Target, a carrier domain-containing protein from Actinomycetes (possibly a single domain of it): MDSTAIETTVRSVLADQGKLSEDAQAIAADADLYRAGMTSHASVNVMLGLEDEFDIEFPEERLTKATFTSVRSITEAVEAIQND

Starting antibody Fv: VH: EVQLVESGGGLVQPGGSLRLSCAASGFTISGDIMNWVRQAPGKGLEWVGEIMPKWGEYTTHYAESVKGRFTISRDDSKNSLYLQMNSLKTEDTAVYYCARTGIGGPSGDRQLGSVDPWGQGTTVTVSS VL: DIVMTQTPLSLSVTPGQPASISCKSSQSVVTKLGLRLLNWVLQKPGQSPQRLIYEVSNRASGVPDRFSGSGSGTDFTLKISRVEAEDVGVYYCMQTLDRLTFGQGTKLEIK

Here is the predicted structure of the unmutated complex.
């Protein structure tokens, strides 16, 4: 799956689960999602939604706040997991 | 096998304090949301609070009835969950359970948002 | 908070007869992308709660197939096709979308 398609799906999951104060489709890829209103609990729901949509399991070493800080960091993590 | 075991309950006077412990065995708690749930005599289940895993920075949330008086903590290296209860009231009399909310796993057998296991409970009695 | 409302709060059932418990949530606990965060818990007399149904309709390991869960959005149902003596206890619906909140419980007794 190419990086653009992954990002589109990531933004859809964020729109559904991220509880963002901004439009998940418009937020900058490197914007801090926690500053945009994503709580720790919402980030867990985002992670679960990503696992379901991409049929992946996040390895323990990628379960970090850094991974879920931005659209870009999430997209990169999903891409890396899919290519393994 | 897979177990949660609570301890530290007892009889305490109003205004007193107790610290409950919950020890996990047969699985690790490090990646999961952990909960405290209580049940007053003859009543239903009442959520007390939760603590996020490390990647959620151990953020805690509490029921309004205990906020400011109870503190949840965890020690993933000891595979244990704790409840510090201060300024206890007679209304806090209950059996206290710990329980895990599963948030994913490497097994491929996804049990998302299910709550399992539950501990056997420890009894707290607050009376003069 | 997501409020869970169960009906009825008490059931008295002749062995072999069906039972049905309704659970309504104050907001959807089924997400647009398919997370289904509605659970059923059974507490048998003198025991701790135990997982019965997760993700609306999936039976936990060891739960007999006479138990079934269904529903969507805000309306959910637990059915027991033929009640047995071992089914006595209190049944709670529970959501895990935001914290944990429980229905009031439904006490099942044998007539």
């Amino acid at each position: 799956m190419d990086s653009t398609a992954i990002e589109t799906t990531v933004r859809s999951v964020l729109a559904d689960q991220g509880k963002l104060s901004e439009d998940a489709q418009a937020i900058a890829a490197d914007a801090d999602l926690y500053r945009a209103g994503m709580t720790s609990h919402a980030s867990v729901n985002v992670m679960l939604g990503l696992e379901d949509e991409f049929d992946i399991e996040f390895p323990e070493e990628r379960l970090t706040k850094a991974t879920f800080t931005s659209v870009r960091s999430i997209t990169e993590a999903v891409e890396a997991i899919q290519n393994d | 096998e897979v177990q949660l075991v609570e301890s530290g309950g007892g009889l305490v006077q109003p205004g007193g304090s107790l610290r409950l412990s919950c020890a996990a065995s047969g699985f690790t708690i490090s990646g999961d949301i952990m909960n405290w749930v209580r049940q007053a005599p003859g009543k239903g289940l009442e959520w007390v609070g939760e603590i996020m895993p490390k990647w959620g920075e151990y953020t805690t949330h509490y029921a309004e009835s205990v906020k400011g008086r109870f503190t949840i903590s965890r020690d993933d290296s000891k595979n244990s969950l704790y409840l510090q209860m201060n300024s206890l009231k007679t209304e806090d009399t209950a059996v206290y359970y710990c329980a895990r909310t599963g948030i994913g796993g490497p097994s491929g057998d996804r049990q998302l948002g299910s709550v399992d296991p539950w501990g056997q409970g420890t009894t707290v009695t607050v009376s003069s | 908070d997501i409020v869970m409302t169960q009906t009825p709060l008490s059931l008295s059932v002749t062995p072999g007869q069906p039972a049905s418990i309704s659970c309504k949530s104050s907001q959807s606990v089924v997400t647009k992308l398919g997370l289904r965060l509605l659970n059923w818990v059974l507490q048998k007399p003198g025991q701790s709660p135990q997982r019965l149904i997760y993700e609306v309709s999936n039976r936990a390991s060891g739960v007999p197939d006479r138990f079934s869960g269904s529903g969507s959005g805000t309306d959910f149902t637990l059915k027991i096709s033929r009640v047995e003596a071992e089914d006595v206890g209190v049944y709670y619906c529970m959501q895990t979308l935001d914290r944990l909140t429980f229905g009031q419980g439904t006490k099942l007794e044998i007539k």

The site is largely helical. VH meets a hydrophobic patch around target Val44, Met47 and Leu48, along with nearby Ser40, His41 and Lys65, while VL reaches a more polar region that includes Asp16, Gln17, Asn45 and Glu53. Antibody residues are marked VH or VL and numbered sequentially along each chain; unmarked residues belong to the target. All structures and all shifts in binding described here come from computation, and none has been checked by experiment.

Problem. The starting Fv is the first reference, and any design that improves on the reference replaces it. VH Ile33, in CDR-H1, rests against Val44. How does VH I33W fare?

Solution. It underperforms in silico. The tryptophan cannot be placed reliably, so crowding near Val44 is only a plausible explanation.

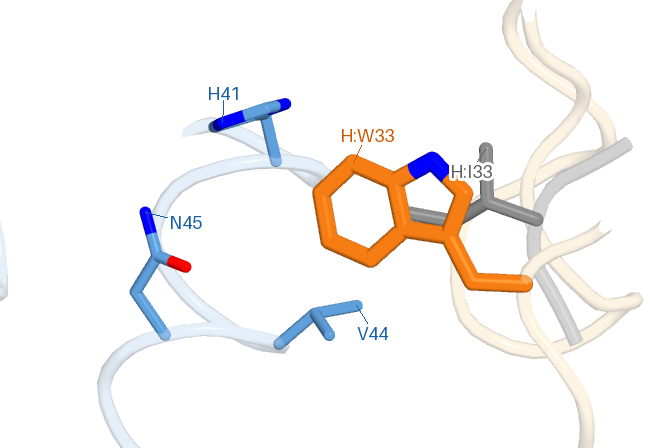
VH I33W beside His41, Val44 and Asn45, with the old side chain gray, the new one orange and target residues blue. Each close-up shows one of several predicted models, with close polar atoms joined by dashes; only those that persist from model to model count as bonds in the text.

Problem. VL Leu33, in CDR-L1, touches Val13, Asp16 and Glu53, and its backbone hydrogen-bonds to Asp16. What follows from VL L33H?

Solution. The design outperforms by a wide margin in silico and becomes the reference. Histidine touches the same residues plus Ser12, and hydrogen-bonds to Glu53 and to the side chain and backbone of Ser12. Elsewhere, VL Leu35 reaches Asn45 and VL Asp98 forms a salt bridge with Lys19. The ring probably fills leucine's space while satisfying polar groups that a hydrocarbon cannot.

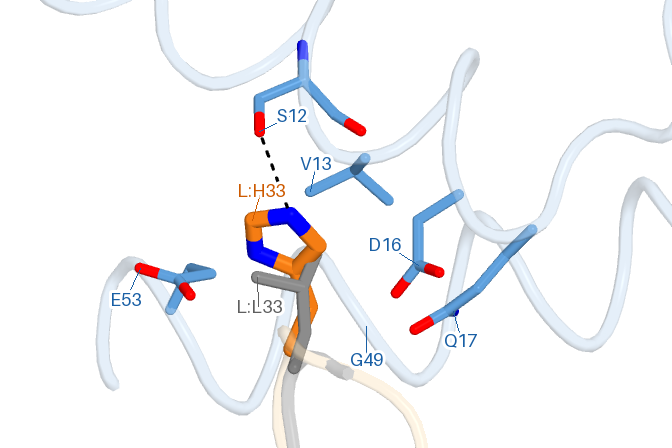
VL L33H among Ser12, Val13, Asp16 and Glu53.

Problem. VH Ile103, in CDR-H3, lies against Val44. What does VH I103V do?

Solution. It ties with the reference in silico and is not kept. Valine still meets Val44, suggesting that isoleucine's extra carbon contributes little.

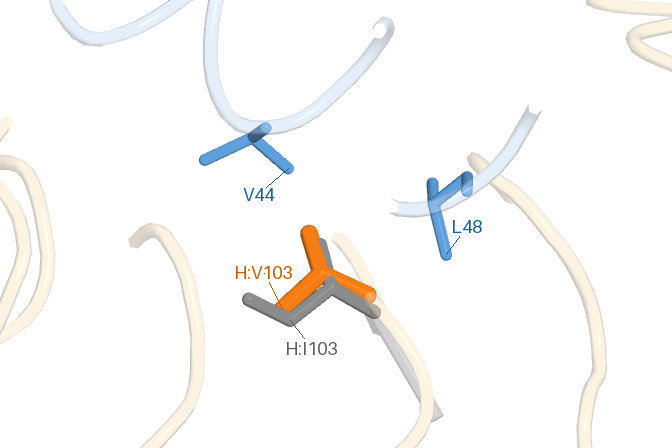
VH I103V with Val44 and Leu48.

Problem. VH Met52, in CDR-H2, contacts Ser40 and His41. How does VH M52Q compare?

Solution. In silico, this change underperforms. Glutamine keeps Ser40 but loses His41, although VH Thr59 gains a hydrogen bond to Ser40 and VH Arg110 touches Glu51. Methionine may cover this surface better than an amide, which is costly to bury without a partner.

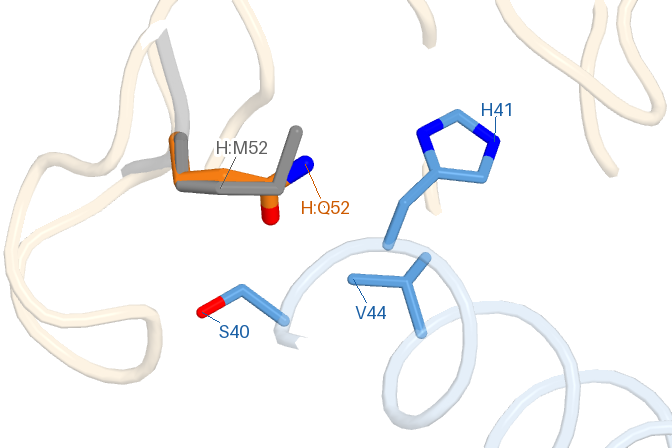
VH M52Q near Ser40, His41 and Val44.

Problem. VL Leu35, in CDR-L1, sits among Gln17, Asn45 and Leu48. What is the effect of VL L35Q?

Solution. The resulting design underperforms in silico. Glutamine hydrogen-bonds to the Asn45 backbone and touches Leu48 and Gly49, and VH Thr59 gains a bond to Ser40. However, Gln17 loses both its contact here and its hydrogen bond with VL Thr31. The new bonds apparently do not repay those losses.

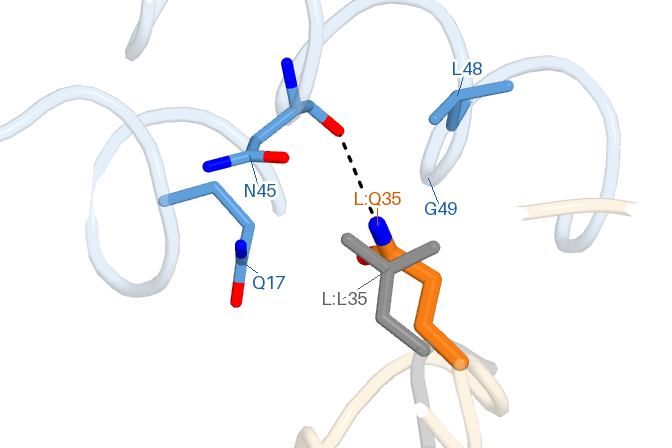
VL L35Q with Gln17, Asn45, Leu48 and Gly49.

Problem. VL L35Y puts an aromatic ring in place of that same leucine, next to Gln17, Asn45 and Leu48. What happens?

Solution. Tyrosine underperforms severely in silico, and VL Leu35 stays. No dependable structure is available to explain this, though the ring may be too large for the space.

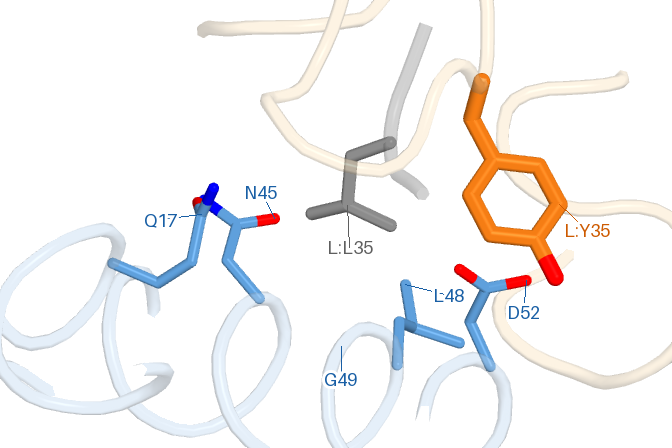
VL L35Y near Gln17, Asn45, Leu48 and Asp52.

Problem. VL Thr31, in CDR-L1, both leans on Gln17 and hydrogen-bonds to it. How does VL T31N fare?

Solution. It underperforms the reference in silico. Asparagine keeps the hydrogen bond without the close fit, and VL Lys32 loses its hold on Asp16, although VL His33 gains a bond there. Threonine's branched shape may help seat this loop.

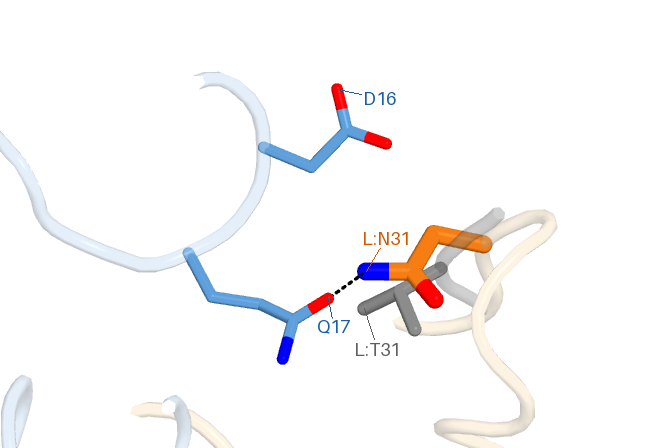
VL T31N beside Asp16 and Gln17.

Problem. VH Ile103 still contacts Val44. What comes of VH I103P?

Solution. Proline outperforms in silico and joins VL His33 in the reference. It touches Met47 and Leu48 as well as Val44, and VH Ile33 regains contact with Val44. Since valine made no difference, the benefit probably comes from the ring's shape or its restraint of the backbone, rather than from smaller size.

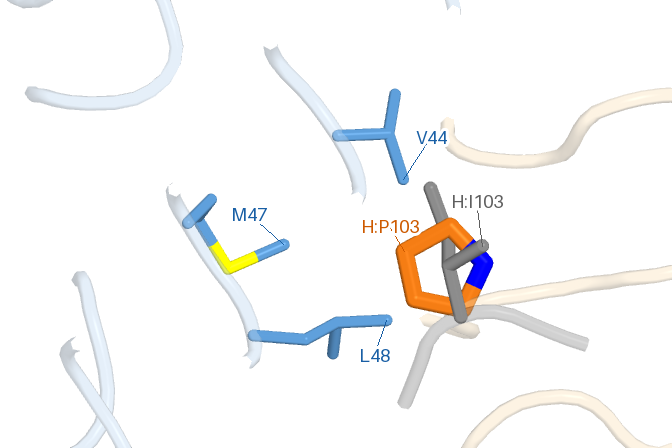
VH I103P with Val44, Met47 and Leu48.

Problem. VL Leu97, in CDR-L3, hydrogen-bonds to Asn45 through its backbone. How does VL L97I compare?

Solution. The two are level in silico, and leucine remains. The bond persists, as might be expected for an interaction that does not use the side chain.

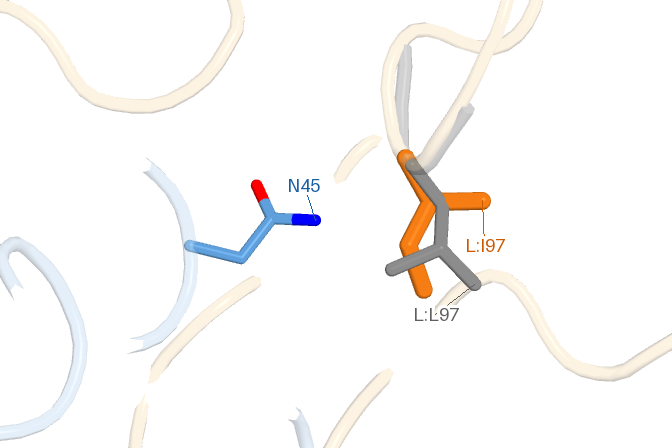
VL L97I next to Asn45.

Problem. VL Gly34, in CDR-L1, only grazes Asp52. What does VL G34N do?

Solution. In silico it matches the reference and is not carried forward. Asparagine lies against Asp52 and hydrogen-bonds to it, but that bond may simply replace one made with water.

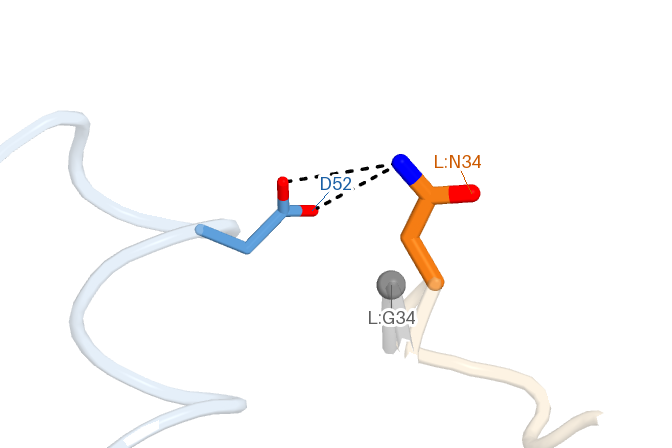
VL G34N beside Asp52.

Problem. VL Arg99, in CDR-L3, has marginal contact with His41. What follows from VL R99K?

Solution. Performance in silico is about the same, so the reference stands. Lysine is similarly peripheral, and a new bond from the VL Thr96 backbone to His41 brings no evident advantage.

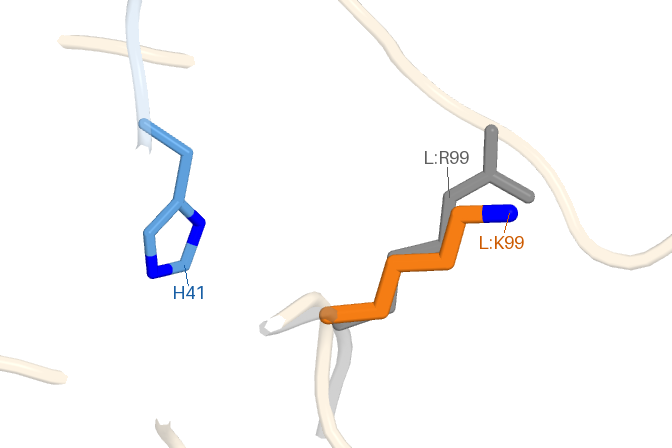
VL R99K near His41.

Problem. VL His33 fits against Ser12, Val13, Asp16 and Glu53, hydrogen-bonding to Ser12 and Glu53 and, through its backbone, to Asp16. How does VL H33V fare?

Solution. This design underperforms heavily in silico. Its geometry is too uncertain to assign contacts, but valine has neither histidine's reach nor its polar atoms. Together with the leucine comparison, this suggests that hydrocarbon alone serves the position poorly.

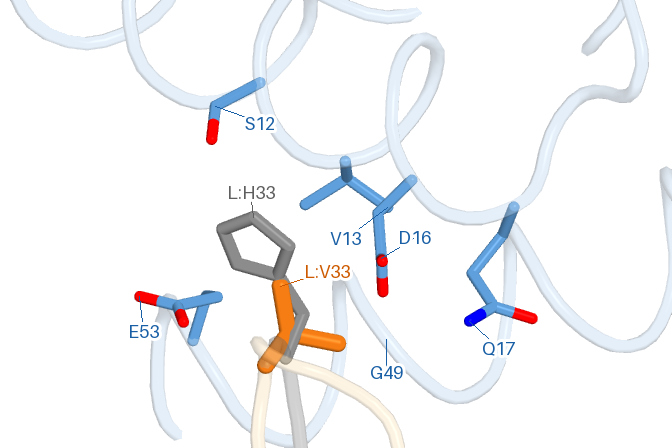
VL H33V among Ser12, Val13, Asp16 and Glu53.

Problem. VL R99S replaces the arginine at the fringe of His41 with a short, neutral residue. What happens?

Solution. The result in silico is a tie, and arginine is retained. Serine hardly reaches His41, while the VL Leu97 backbone gains a bond to it. Neither length nor charge seems important here.

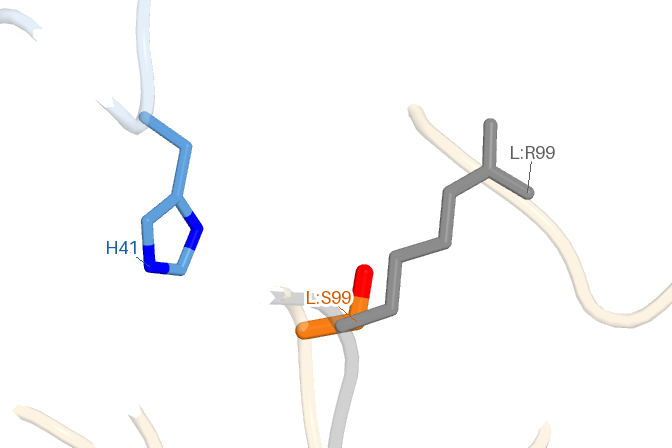
VL R99S with His41.

Problem. VH Gly56, in CDR-H2, makes a backbone hydrogen bond to Ser40. What is the effect of VH G56L?

Solution. The change outperforms in silico and is added to the reference. Leucine lies against Ser40 in place of that bond. VH Trp55 gains a backbone-to-backbone bond with Lys65, VH Glu50 settles against His41, and VH Leu112 reaches Val44, while VH Ile33 loses Val44 and VH Pro103 loses Met47. The gain may reflect this wider resettling as much as leucine's own contact.

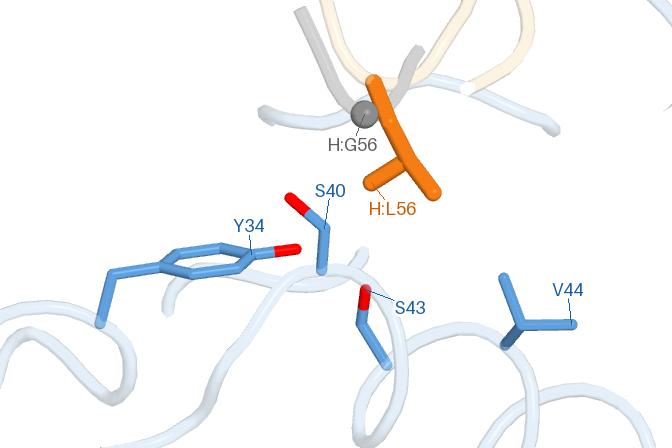
VH G56L near Tyr34, Ser40, Ser43 and Val44.

Problem. VL Leu97 still engages Asn45 through its backbone. What comes of VL L97Y?

Solution. It draws level in silico and is not adopted. Tyrosine keeps the bond and touches Lys19, and the VL Asp98 backbone bonds to His41. These gains may be offset by looser fits of VH Glu50 at His41 and VH Trp55 at Ser43.

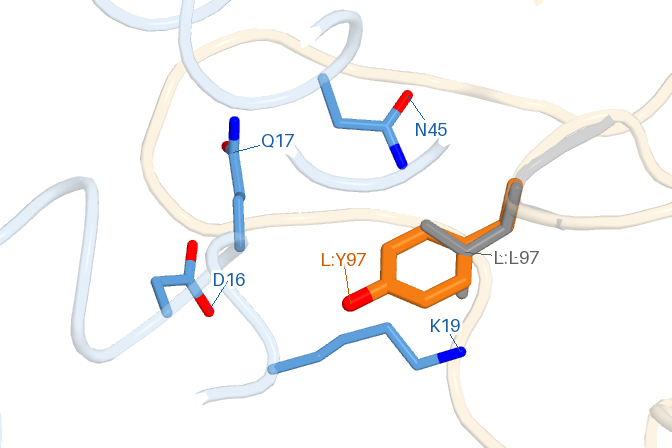
VL L97Y with Asp16, Gln17, Lys19 and Asn45.

Problem. VH Leu56 now rests on Ser40. How does VH L56Y compare?

Solution. Tyrosine underperforms leucine in silico. It touches Tyr34, Ser40 and Ser43 and hydrogen-bonds to Ser43, while VH Arg110 gains contact with Leu48 and a salt bridge to target Glu57. Yet VH Trp55 loses Ser43, and VH Glu57 no longer lies against Lys65. The larger ring may unsettle neighbours that matter more than its own contacts.

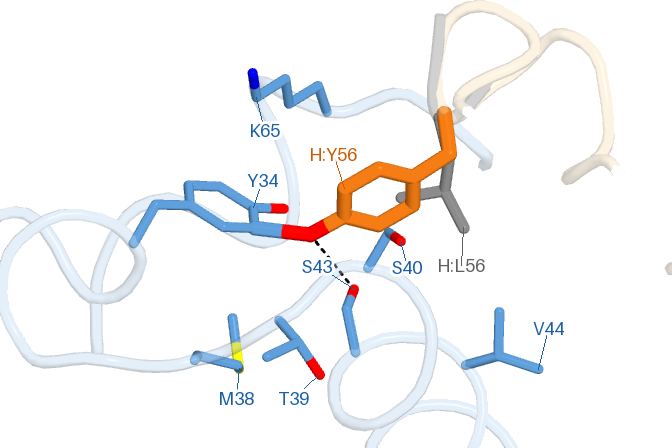
VH L56Y among Tyr34, Ser40, Ser43 and Lys65.

Problem. VL Thr96, in CDR-L3, just brushes His41. What does VL T96Y do?

Solution. The design is on a par with the reference in silico and is not kept. Tyrosine also makes little contact with His41. VH Trp55 loses Ser43 and Met47, and VH Arg110 loses a bond to the Phe58 backbone; the contacts do not explain why this has no apparent cost.

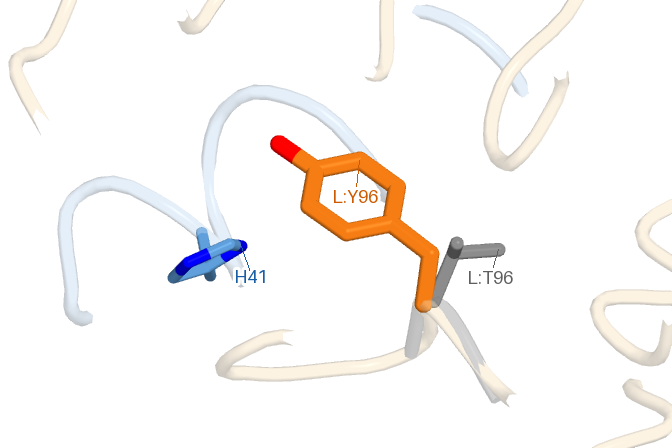
VL T96Y beside His41.

The best design overall combines VL L33H, VH I103P and VH G56L. It far outperforms the starting Fv in silico, and its interface is modelled with confidence.

Final sequence: VH: EVQLVESGGGLVQPGGSLRLSCAASGFTISGDIMNWVRQAPGKGLEWVGEIMPKWLEYTTHYAESVKGRFTISRDDSKNSLYLQMNSLKTEDTAVYYCARTGPGGPSGDRQLGSVDPWGQGTTVTVSS VL: DIVMTQTPLSLSVTPGQPASISCKSSQSVVTKHGLRLLNWVLQKPGQSPQRLIYEVSNRASGVPDRFSGSGSGTDFTLKISRVEAEDVGVYYCMQTLDRLTFGQGTKLEIK

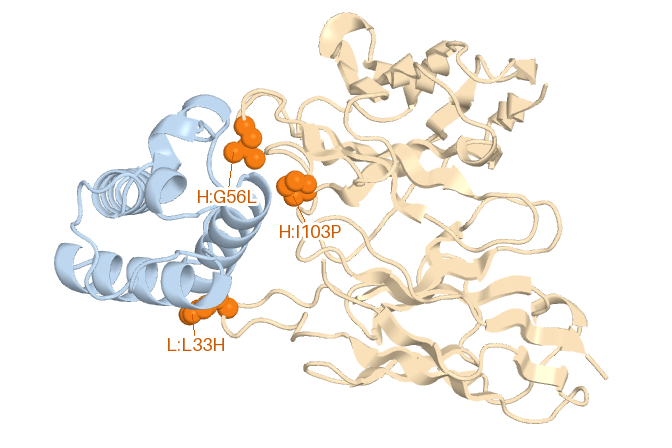
The final complex, with the target pale blue, the antibody pale orange and side chains that differ from the start as orange spheres.

The predictions favor a binder that covers the hydrophobic patch with well-fitted side chains and offers hydrogen bonds to the polar region beside it. The strongest preferences lie in CDR-L1: histidine at VL 33 to link Ser12 and Glu53, and leucine at VL 35 among Gln17, Asn45 and Leu48. Threonine is also preferred at VL 31. In VH, they favor proline at 103 over Val44 and Leu48, and leucine at 56 and methionine at 52 near Ser40. VH Trp55 spreads across the patch, VH Glu50 bonds to His41, and VH Glu57 and VH Arg110 form salt bridges with Lys65 and Glu51, though no design tests these positions directly.

The predictions disfavor purely aliphatic residues at VL 33, glutamine at VL 35 or VH 52, and bulky aromatics at VH 33, VH 56 or VL 35. They are indifferent to the changes tried at VL 34, 96, 97 and 99. An added hydrogen bond does not by itself improve predicted binding, particularly when neighbouring residues lose their fit.